Interviewer: What surface does this nanobody cover on its target, phosphopantetheine adenylyltransferase?

Designer: A stretch of helices and loops near the C-terminus, where hydrophobic side chains lie among charged ones. Every structure and outcome here is computed, and none has been checked by experiment.

Interviewer: The target sequence is: MTTRVIYPGTFDPITNGHLDLIERAAAMFDHVVVGIAASPSKKPLFDLPERVALTQAITKHLPNVEIVGFSGLLVDFAKESNANILVRGLRAVSDFEYEFQLANMNRRLMPELETVFLTPSEENSFISSTIVKEVALHKGDVSQFVDLRITGALNAKLHTK

The starting nanobody is: QVQLVESGGGLVQPGGSLRLSCAASRSISGVTYVGWYRQAPGKERESVASHLTLFSINYADSVKGRFTISRDNAKNTVYLQMNSLKPEDTAVYYCTTYDPREEELSWGQGTQVTVSS

Predicted complex (target, then binder):
């Protein structure tokens, strides 16, 4: 039997920290669904189709990775995806309490859903979409933190016209 | 939230040196990104030097080999050492920091550096 896992997030935009976790999950599981949440309340910089397209481009080298946009409850998306394993990143001890509570809540909504935590490399644990967007907004160099295609997309969104 | 205050600017002759200091109102031990940006009259703000923890320090090409960013967590201070100053380095220099518990960069008010003979 094949294992299918979901790695959910906003990916606004995808960073080297996200890619690290996607690559780790792709090495461990048969099939990885990267679930890109619409997240309208977060007012993302890139709309959902843009985030899906950028993430697809960045992950093309991973044949067992699929990128899917979704809205609504994560557990409903997991059912639709025929996945009962949720992958989350754990970057710091301060994240653990929140992620543990979230995992317990998801299990109450979908008892067959298990949550697995993966950790990025130490350096990649310092990258977030927030710092990337903030630095790019002020024309700082983000080339160490994201793929070159993401650097181009940020410049186009923030600094052209 | 955190307040940043730059100091150490001033008037200096070409070829001279200055050391900018950026004092934080609270501990910077949790800060993962530090940077110095500058804005010359009539120009947009640009990155001069920046450092995300465990990554390489990034310098603008125009300042490589002349400027050095550093930090002293015990003194809650970020520094920019500026050597071999040129007239084109004339600008207001801004310190910035990022603490992952906040959702945006913190900025100082800036310090003027003028390089003129």
């Amino acid at each position: 039997m094949t294992t299918r896992v979901i790695y959910p997030g906003t990916f606004d935009p995808i960073t080297n920290g996200h890619l690290d976790l996607i690559e780790r999950a792709a090495a461990m599981f048969d099939h990885v669904v990267v679930g890109i949440a619409a997240s309208p309340s977060k007012k993302p910089l890139f709309d959902l189709p843009e985030r899906v397209a950028l993430t697809q481009a960045i992950t093309k080298h991973l044949p067992n990775v699929e990128i899917v946009g979704f809205s609504g409850l994560l557990v409903d998306f997991a059912k639709e995806s025929n996945a009962n394993i949720l992958v989350r990143g754990l970057r710091a001890v301060s994240d653990f309490e929140y992620e543990f509570q979230l995992a317990n809540m998801n299990r109450r909504l979908m008892p067959e859903l298990e949550t697995v935590f993966l950790t990025p490399s130490e350096e990649n644990s310092f990258i977030s979409s927030t710092i990337v967007k903030e630095v790019a907004l002020h024309k700082g160099d983000v080339s160490q933190f994201v793929d070159l295609r993401i650097t181009g997309a940020l410049n186009a969104k923030l600094h052209t016209k | 939230q955190v307040q940043l205050v730059e100091s150490g600017g001033g008037l200096v002759q070409p070829g001279g040196s200055l050391r900018l200091s950026c004092a934080a109102s609270r501990s910077i031990s949790g800060v993962t990104y530090v940077g110095w940006y500058r804005q010359a009259p009539g120009k947009e703000r640009e990155s001069v030097a920046s450092h995300l923890t465990l990554f390489s320090i990034n310098y603008a090409d125009s300042v490589k080999g002349r400027f050095t960013i550093s930090r002293d967590n015990a003194k809650n201070t970020v520094y920019l050492q500026m050597n071999s100053l040129k007239p084109e380095d004339t600008a207001v220099y801004y310190c910035t920091t990022y603490d992952p518990r906040e959702e945006e960069l913190s900025w100082g008010q800036g310090t003027q550096v003028t390089v003129s003979s």

How do they meet?

Designer: Numbering each chain sequentially, the binder's CDR2 loop covers target Phe126, Ile127 and Phe145. CDR1 and CDR3 meet the target helix bearing Ile131, while the framework reaches target His138 and Lys139.

Interviewer: What happens with the binder swaps leucine 52 to valine and threonine 53 to isoleucine in CDR2, plus tyrosine 98 to histidine in CDR3?

Designer: They are predicted to impair binding severely. Originally, Leu52 and Thr53 share target Phe126, Leu52 also reaches Phe145, and Tyr98 rests on target Thr130 and Ile131. The mutant cannot be placed reliably, so its contacts are unknown.

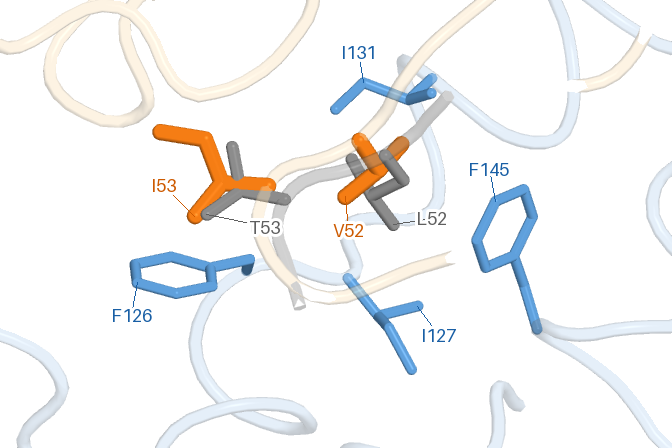
Leucine 52 to valine and threonine 53 to isoleucine, with old side chains gray, new ones orange, and target residues including Phe126 and Phe145 blue. The close-ups each come from a single predicted structure, whose polar contacts are dashed; the text goes by what most predictions agree on, which may be fewer bonds.

Interviewer: And tyrosine 33 to lysine in CDR1, with leucine 52 to valine and phenylalanine 55 to isoleucine?

Designer: Predicted binding diminishes sharply, with no dependable pose. Tyr33 normally covers target Ile131 and Val135, and Phe55 spans target Glu123, Ile127, Gln144 and Phe145. A charge and two smaller side chains may suit these largely hydrophobic patches poorly.

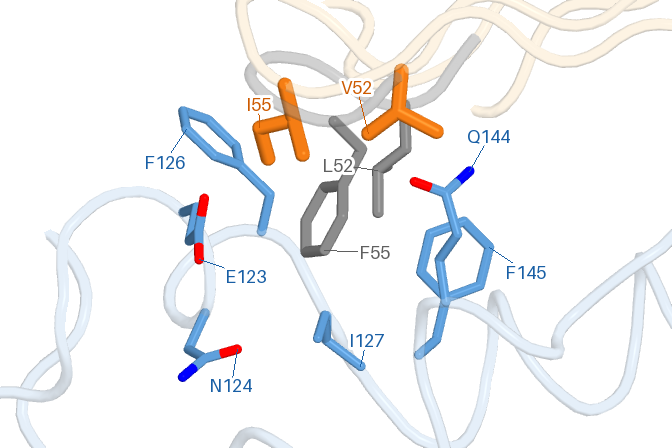
Phenylalanine 55 to isoleucine and leucine 52 to valine, overlaid on the earlier pose near target Phe126, Ile127 and Phe145.

Interviewer: What about leucine 52 to phenylalanine, leucine 54 to isoleucine, phenylalanine 55 to leucine and, in CDR3, leucine 105 to phenylalanine?

Designer: This mutant is predicted to impair binding greatly. In the starting design, Leu54 lies against target Glu122, Glu123 and Phe126, and Leu105 against Glu134. No convincing arrangement replaces that. All four swaps stay hydrophobic, which suggests shape matters too.

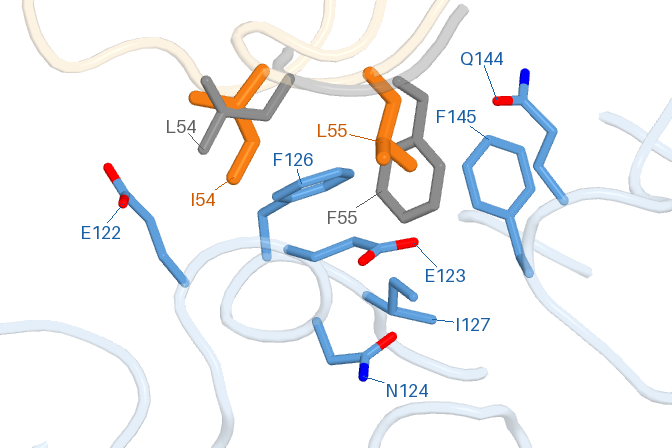
Phenylalanine 55 to leucine and leucine 54 to isoleucine beside target Glu122, Glu123, Phe126 and Phe145.

Interviewer: How do leucine 54 to tryptophan, serine 56 to glutamate and glutamate 103 to aspartate fare?

Designer: They are predicted to diminish binding. Glu56 keeps a backbone hydrogen bond to target Gln144, and Asp103 in CDR3 gains hydrogen bonds to target Ser128 and Thr130. But binder positions 52, 53 and 54 all lose Phe126, and Phe55 loses Ile127. Bulky tryptophan may displace CDR2, costing more than the new bonds return.

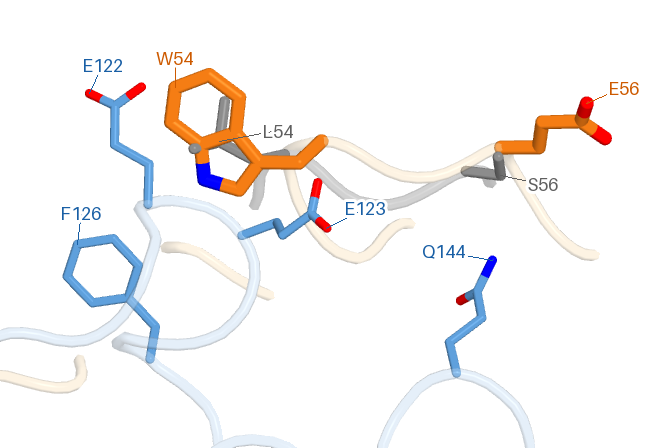
Leucine 54 to tryptophan and serine 56 to glutamate near target Glu122, Glu123, Phe126 and Gln144.

Interviewer: Take tyrosine 33 to methionine, leucine 54 to isoleucine and glutamate 104 to isoleucine.

Designer: Together they are predicted to diminish binding steeply, and the pose is uncertain. Glu104 only grazes target Glu134, so losing the tyrosine ring over target Ile131 and Val135, or changing the branching at position 54, seems a likelier cause.

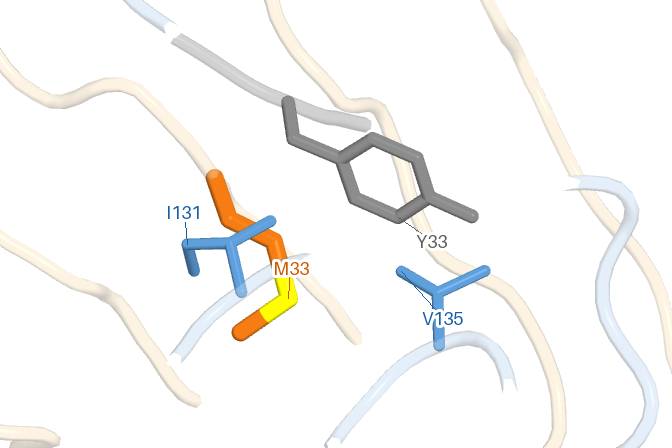
Tyrosine 33 to methionine beside target Ile131 and Val135.

Interviewer: What of threonine 53 to tyrosine, phenylalanine 55 to asparagine and glutamate 104 to histidine?

Designer: This mutant is predicted to improve binding and becomes the best design so far. Tyr53 stays on target Phe126. Asn55 gives up much of the ring's packing but keeps target Phe145 and hydrogen-bonds to the backbone of Glu123. His104 still only brushes target Glu134, while Leu52 picks up Ile127. The new contacts may outweigh the lost ones.

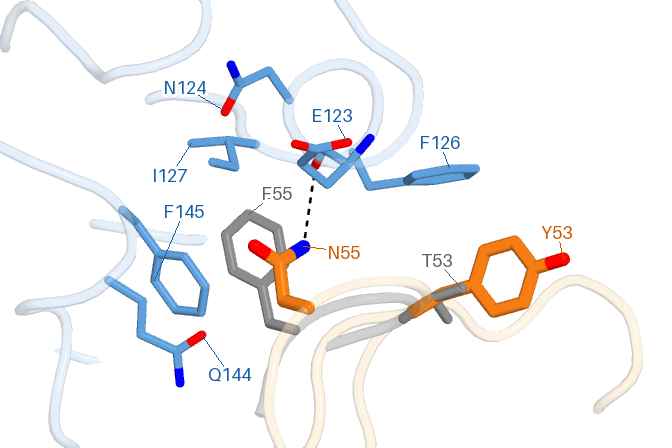
Phenylalanine 55 to asparagine and threonine 53 to tyrosine near target Glu123, Phe126 and Phe145.

Interviewer: From there, what do asparagine 55 to leucine, asparagine 58 to arginine and proline 100 to leucine do?

Designer: They are predicted to boost binding, and all three carry forward. Leu55 recovers the four target contacts phenylalanine had. In CDR2, Arg58 turns a hydrogen bond with target Asp141 into a salt bridge and leans on Gln144. In CDR3, Leu100 reaches target Ala92, Val93 and Phe126, where proline had no lasting contact. Charge pairing and extra hydrophobic burial could both contribute.

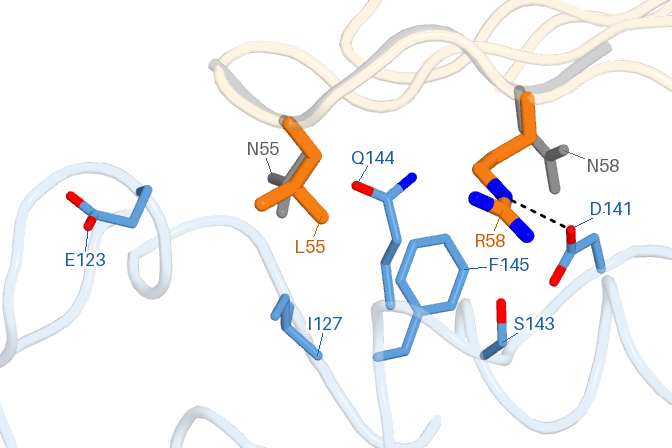
Asparagine 55 to leucine and asparagine 58 to arginine near target Ile127, Asp141, Gln144 and Phe145.

Interviewer: And leucine 54 to glutamine, serine 56 to tyrosine and tyrosine 98 to arginine?

Designer: Predicted binding is heavily impaired, leaving no trustworthy pose. Leu54 had covered target Phe126, Tyr98 had covered Ile131, and Ser56 had its backbone bond to Gln144. Glutamine and arginine are plausibly too polar for the two hydrophobic spots.

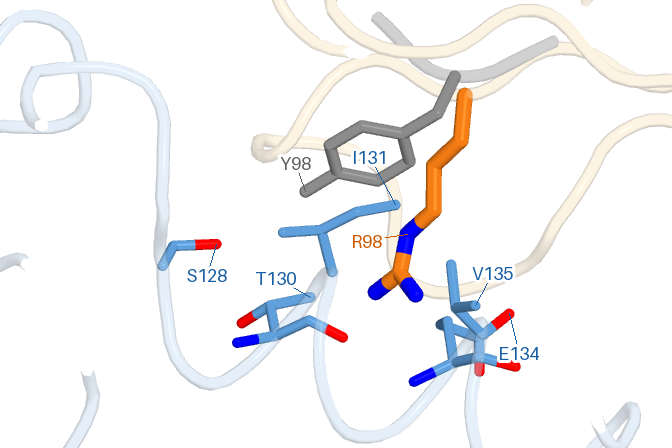
Tyrosine 98 to arginine, overlaid on the earlier pose near target Thr130, Ile131 and Glu134.

Interviewer: How about leucine 52 to isoleucine, tyrosine 98 to threonine and leucine 105 to histidine?

Designer: These swaps are predicted to diminish binding greatly, and the new contacts are unresolved. Isoleucine branches nearer the backbone and may not fit target Ile127 and Phe145 as Leu52 does. Threonine also offers target Ile131 much less surface than a ring.

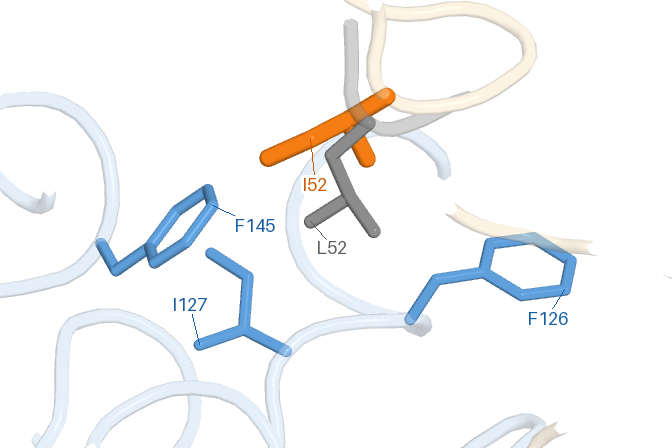
Leucine 52 to isoleucine, overlaid on the earlier pose near target Phe126, Ile127 and Phe145.

Interviewer: What follows from tyrosine 33 to methionine, leucine 100 to phenylalanine and leucine 105 to histidine?

Designer: A large drop in predicted binding, without a settled pose. The swaps disturb three sites: Tyr33 on target Ile131, Val135 and Phe145, Leu100 around target Val93, and Leu105 on target Glu134. Their effects cannot be separated.

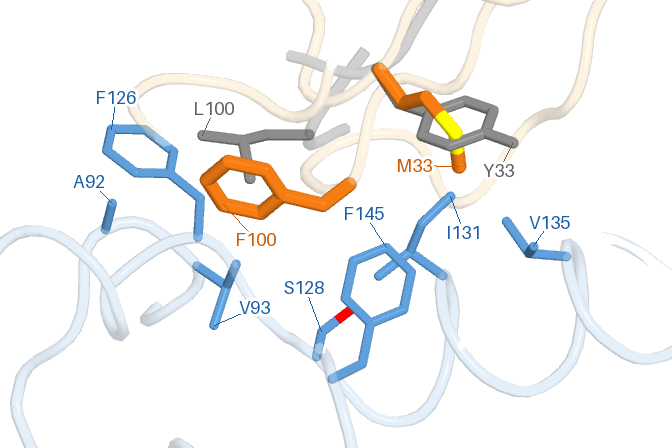
Tyrosine 33 to methionine and leucine 100 to phenylalanine, overlaid on the earlier pose near target Val93, Phe126, Ile131 and Val135.

Interviewer: Consider tyrosine 53 to threonine, leucine 54 to methionine, serine 56 to proline and tyrosine 98 to phenylalanine.

Designer: The combination is predicted to improve binding, making it the best design so far. Thr53 keeps target Phe126, and Met54 keeps Glu122 and Phe126 but drops Glu123. Pro56 preserves the backbone bond to target Gln144, and Phe98 covers Thr130 and Ile131 as tyrosine did. The contacts don't explain the gain, though proline might stiffen CDR2.

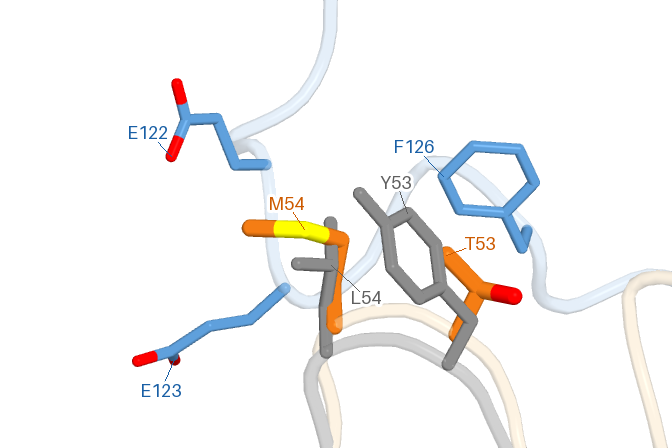
Leucine 54 to methionine and tyrosine 53 to threonine beside target Glu122, Glu123 and Phe126.

Interviewer: And leucine 52 to phenylalanine, glutamate 103 to glutamine and leucine 105 to asparagine?

Designer: They are predicted to impair binding severely, and no clear placement emerges. Leu52 nestles among target Phe126, Ile127 and Phe145, where a ring may be too large. Asparagine may also forfeit Leu105's packing on target Glu134 and His138. Glu103 had little contact to lose.

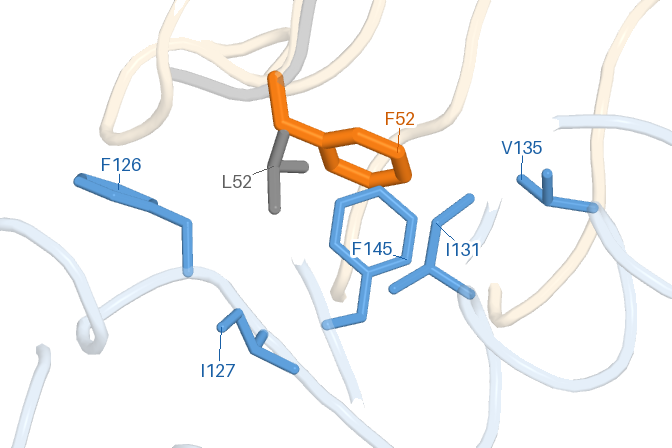
Leucine 52 to phenylalanine, overlaid on the earlier pose near target Phe126, Ile127 and Phe145.

Interviewer: What about leucine 55 to glycine, arginine 58 to asparagine and phenylalanine 98 to tyrosine?

Designer: Predicted binding diminishes sharply. Gly55 loses leucine's packing and merely skims target Glu123. Asn58 trades the salt bridge with target Asp141 for a hydrogen bond, while Tyr98 keeps the ring's contacts. Removing the side chain at position 55 is a likely cause, though not isolated.

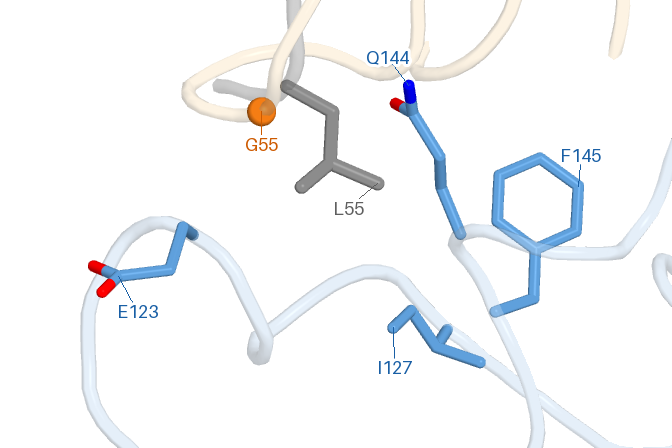
Leucine 55 to glycine near target Glu123, Ile127, Gln144 and Phe145.

Interviewer: How do leucine 52 to valine, methionine 54 to leucine and phenylalanine 98 to tyrosine compare?

Designer: This mutant is predicted to impair binding greatly. Val52 keeps target Phe145 but loses Phe126 and Ile127, and Leu55 also slips off Ile127. Leu54 matches methionine's contacts, and Tyr98 adds a hydrogen bond to target Ser128. Both appeared in earlier best designs, so valine's shorter reach is the main suspect.

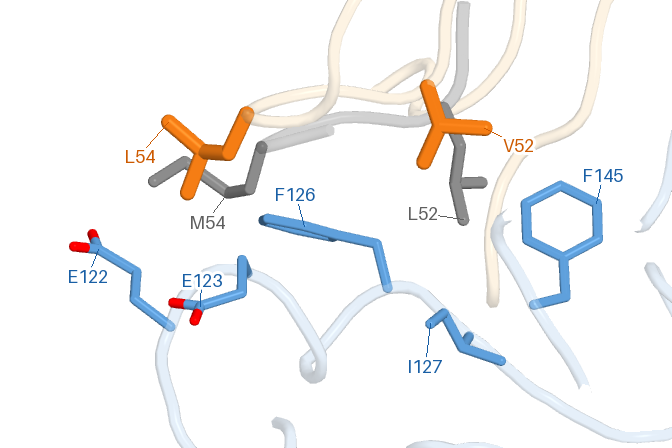
Methionine 54 to leucine and leucine 52 to valine near target Glu122, Phe126, Ile127 and Phe145.

Interviewer: What comes of tyrosine 33 to aspartate, arginine 58 to leucine, phenylalanine 98 to isoleucine and leucine 105 to arginine?

Designer: They are predicted to impair binding severely, and no reliable pose results. Leucine cannot form Arg58's salt bridge with target Asp141. Both rings on target Ile131 disappear, and charges replace Tyr33 and Leu105, which probably disrupts packing along that helix.

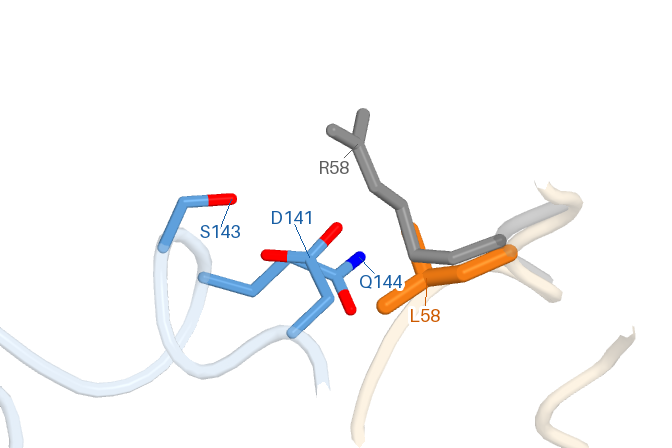
Arginine 58 to leucine, overlaid on the earlier pose near target Asp141, Ser143 and Gln144.

Interviewer: And arginine 58 to asparagine, phenylalanine 98 to serine and leucine 105 to phenylalanine?

Designer: These are predicted to diminish binding steeply. Ser98 makes no lasting contact, and Asn58 again replaces the salt bridge with a hydrogen bond. Phe105 keeps target Glu134 and exchanges His138 for Ile131, while binder His104 loses Glu134 and Tyr37 loses target Gly140. The new ring apparently cannot offset those losses.

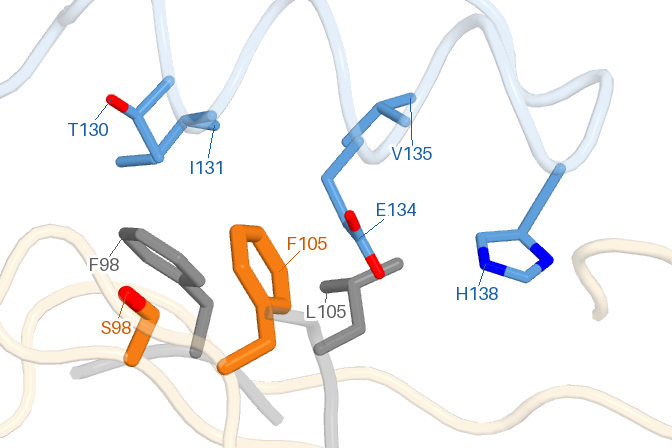
Leucine 105 to phenylalanine and phenylalanine 98 to serine near target Thr130, Ile131, Glu134 and His138.

Interviewer: Which design comes out best overall?

Designer: The one that differs from the start by Met54, Leu55, Pro56, Arg58, Phe98, Leu100 and His104. Together these are predicted to improve binding greatly, with a confidently modelled interface. Its sequence is: QVQLVESGGGLVQPGGSLRLSCAASRSISGVTYVGWYRQAPGKERESVASHLTMLPIRYADSVKGRFTISRDNAKNTVYLQMNSLKPEDTAVYYCTTFDLREEHLSWGQGTQVTVSS

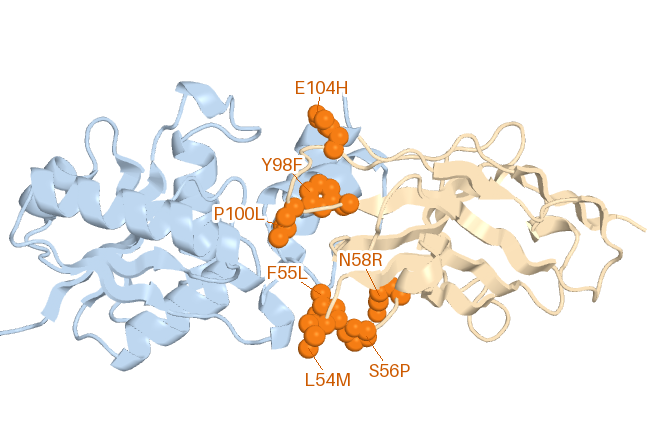
The whole final complex, with the target pale blue, the binder pale orange and the side chains that differ from the start as orange spheres.

Interviewer: So what does this target want from a binder?

Designer: The predictions favor a close hydrophobic fit over target Phe126, Ile127 and Phe145, with leucine at binder positions 52 and 55 and methionine or leucine at 54. They favor aromatic rings at 33 and 98 over target Ile131, Leu105 against target Glu134 and His138, and Arg58 paired with target Asp141. Polar links complete the interface: Pro56's backbone to target Gln144, His104 to target Glu134, and framework Glu44 to target Lys139.

They disfavor mutants that replace Tyr33, Leu52 or Leu105, even with other hydrophobic residues, along with those carrying tryptophan at 54, glycine at 55, or anything tried at 98 besides tyrosine or phenylalanine. Because the swaps always come in groups, each single preference is an inference.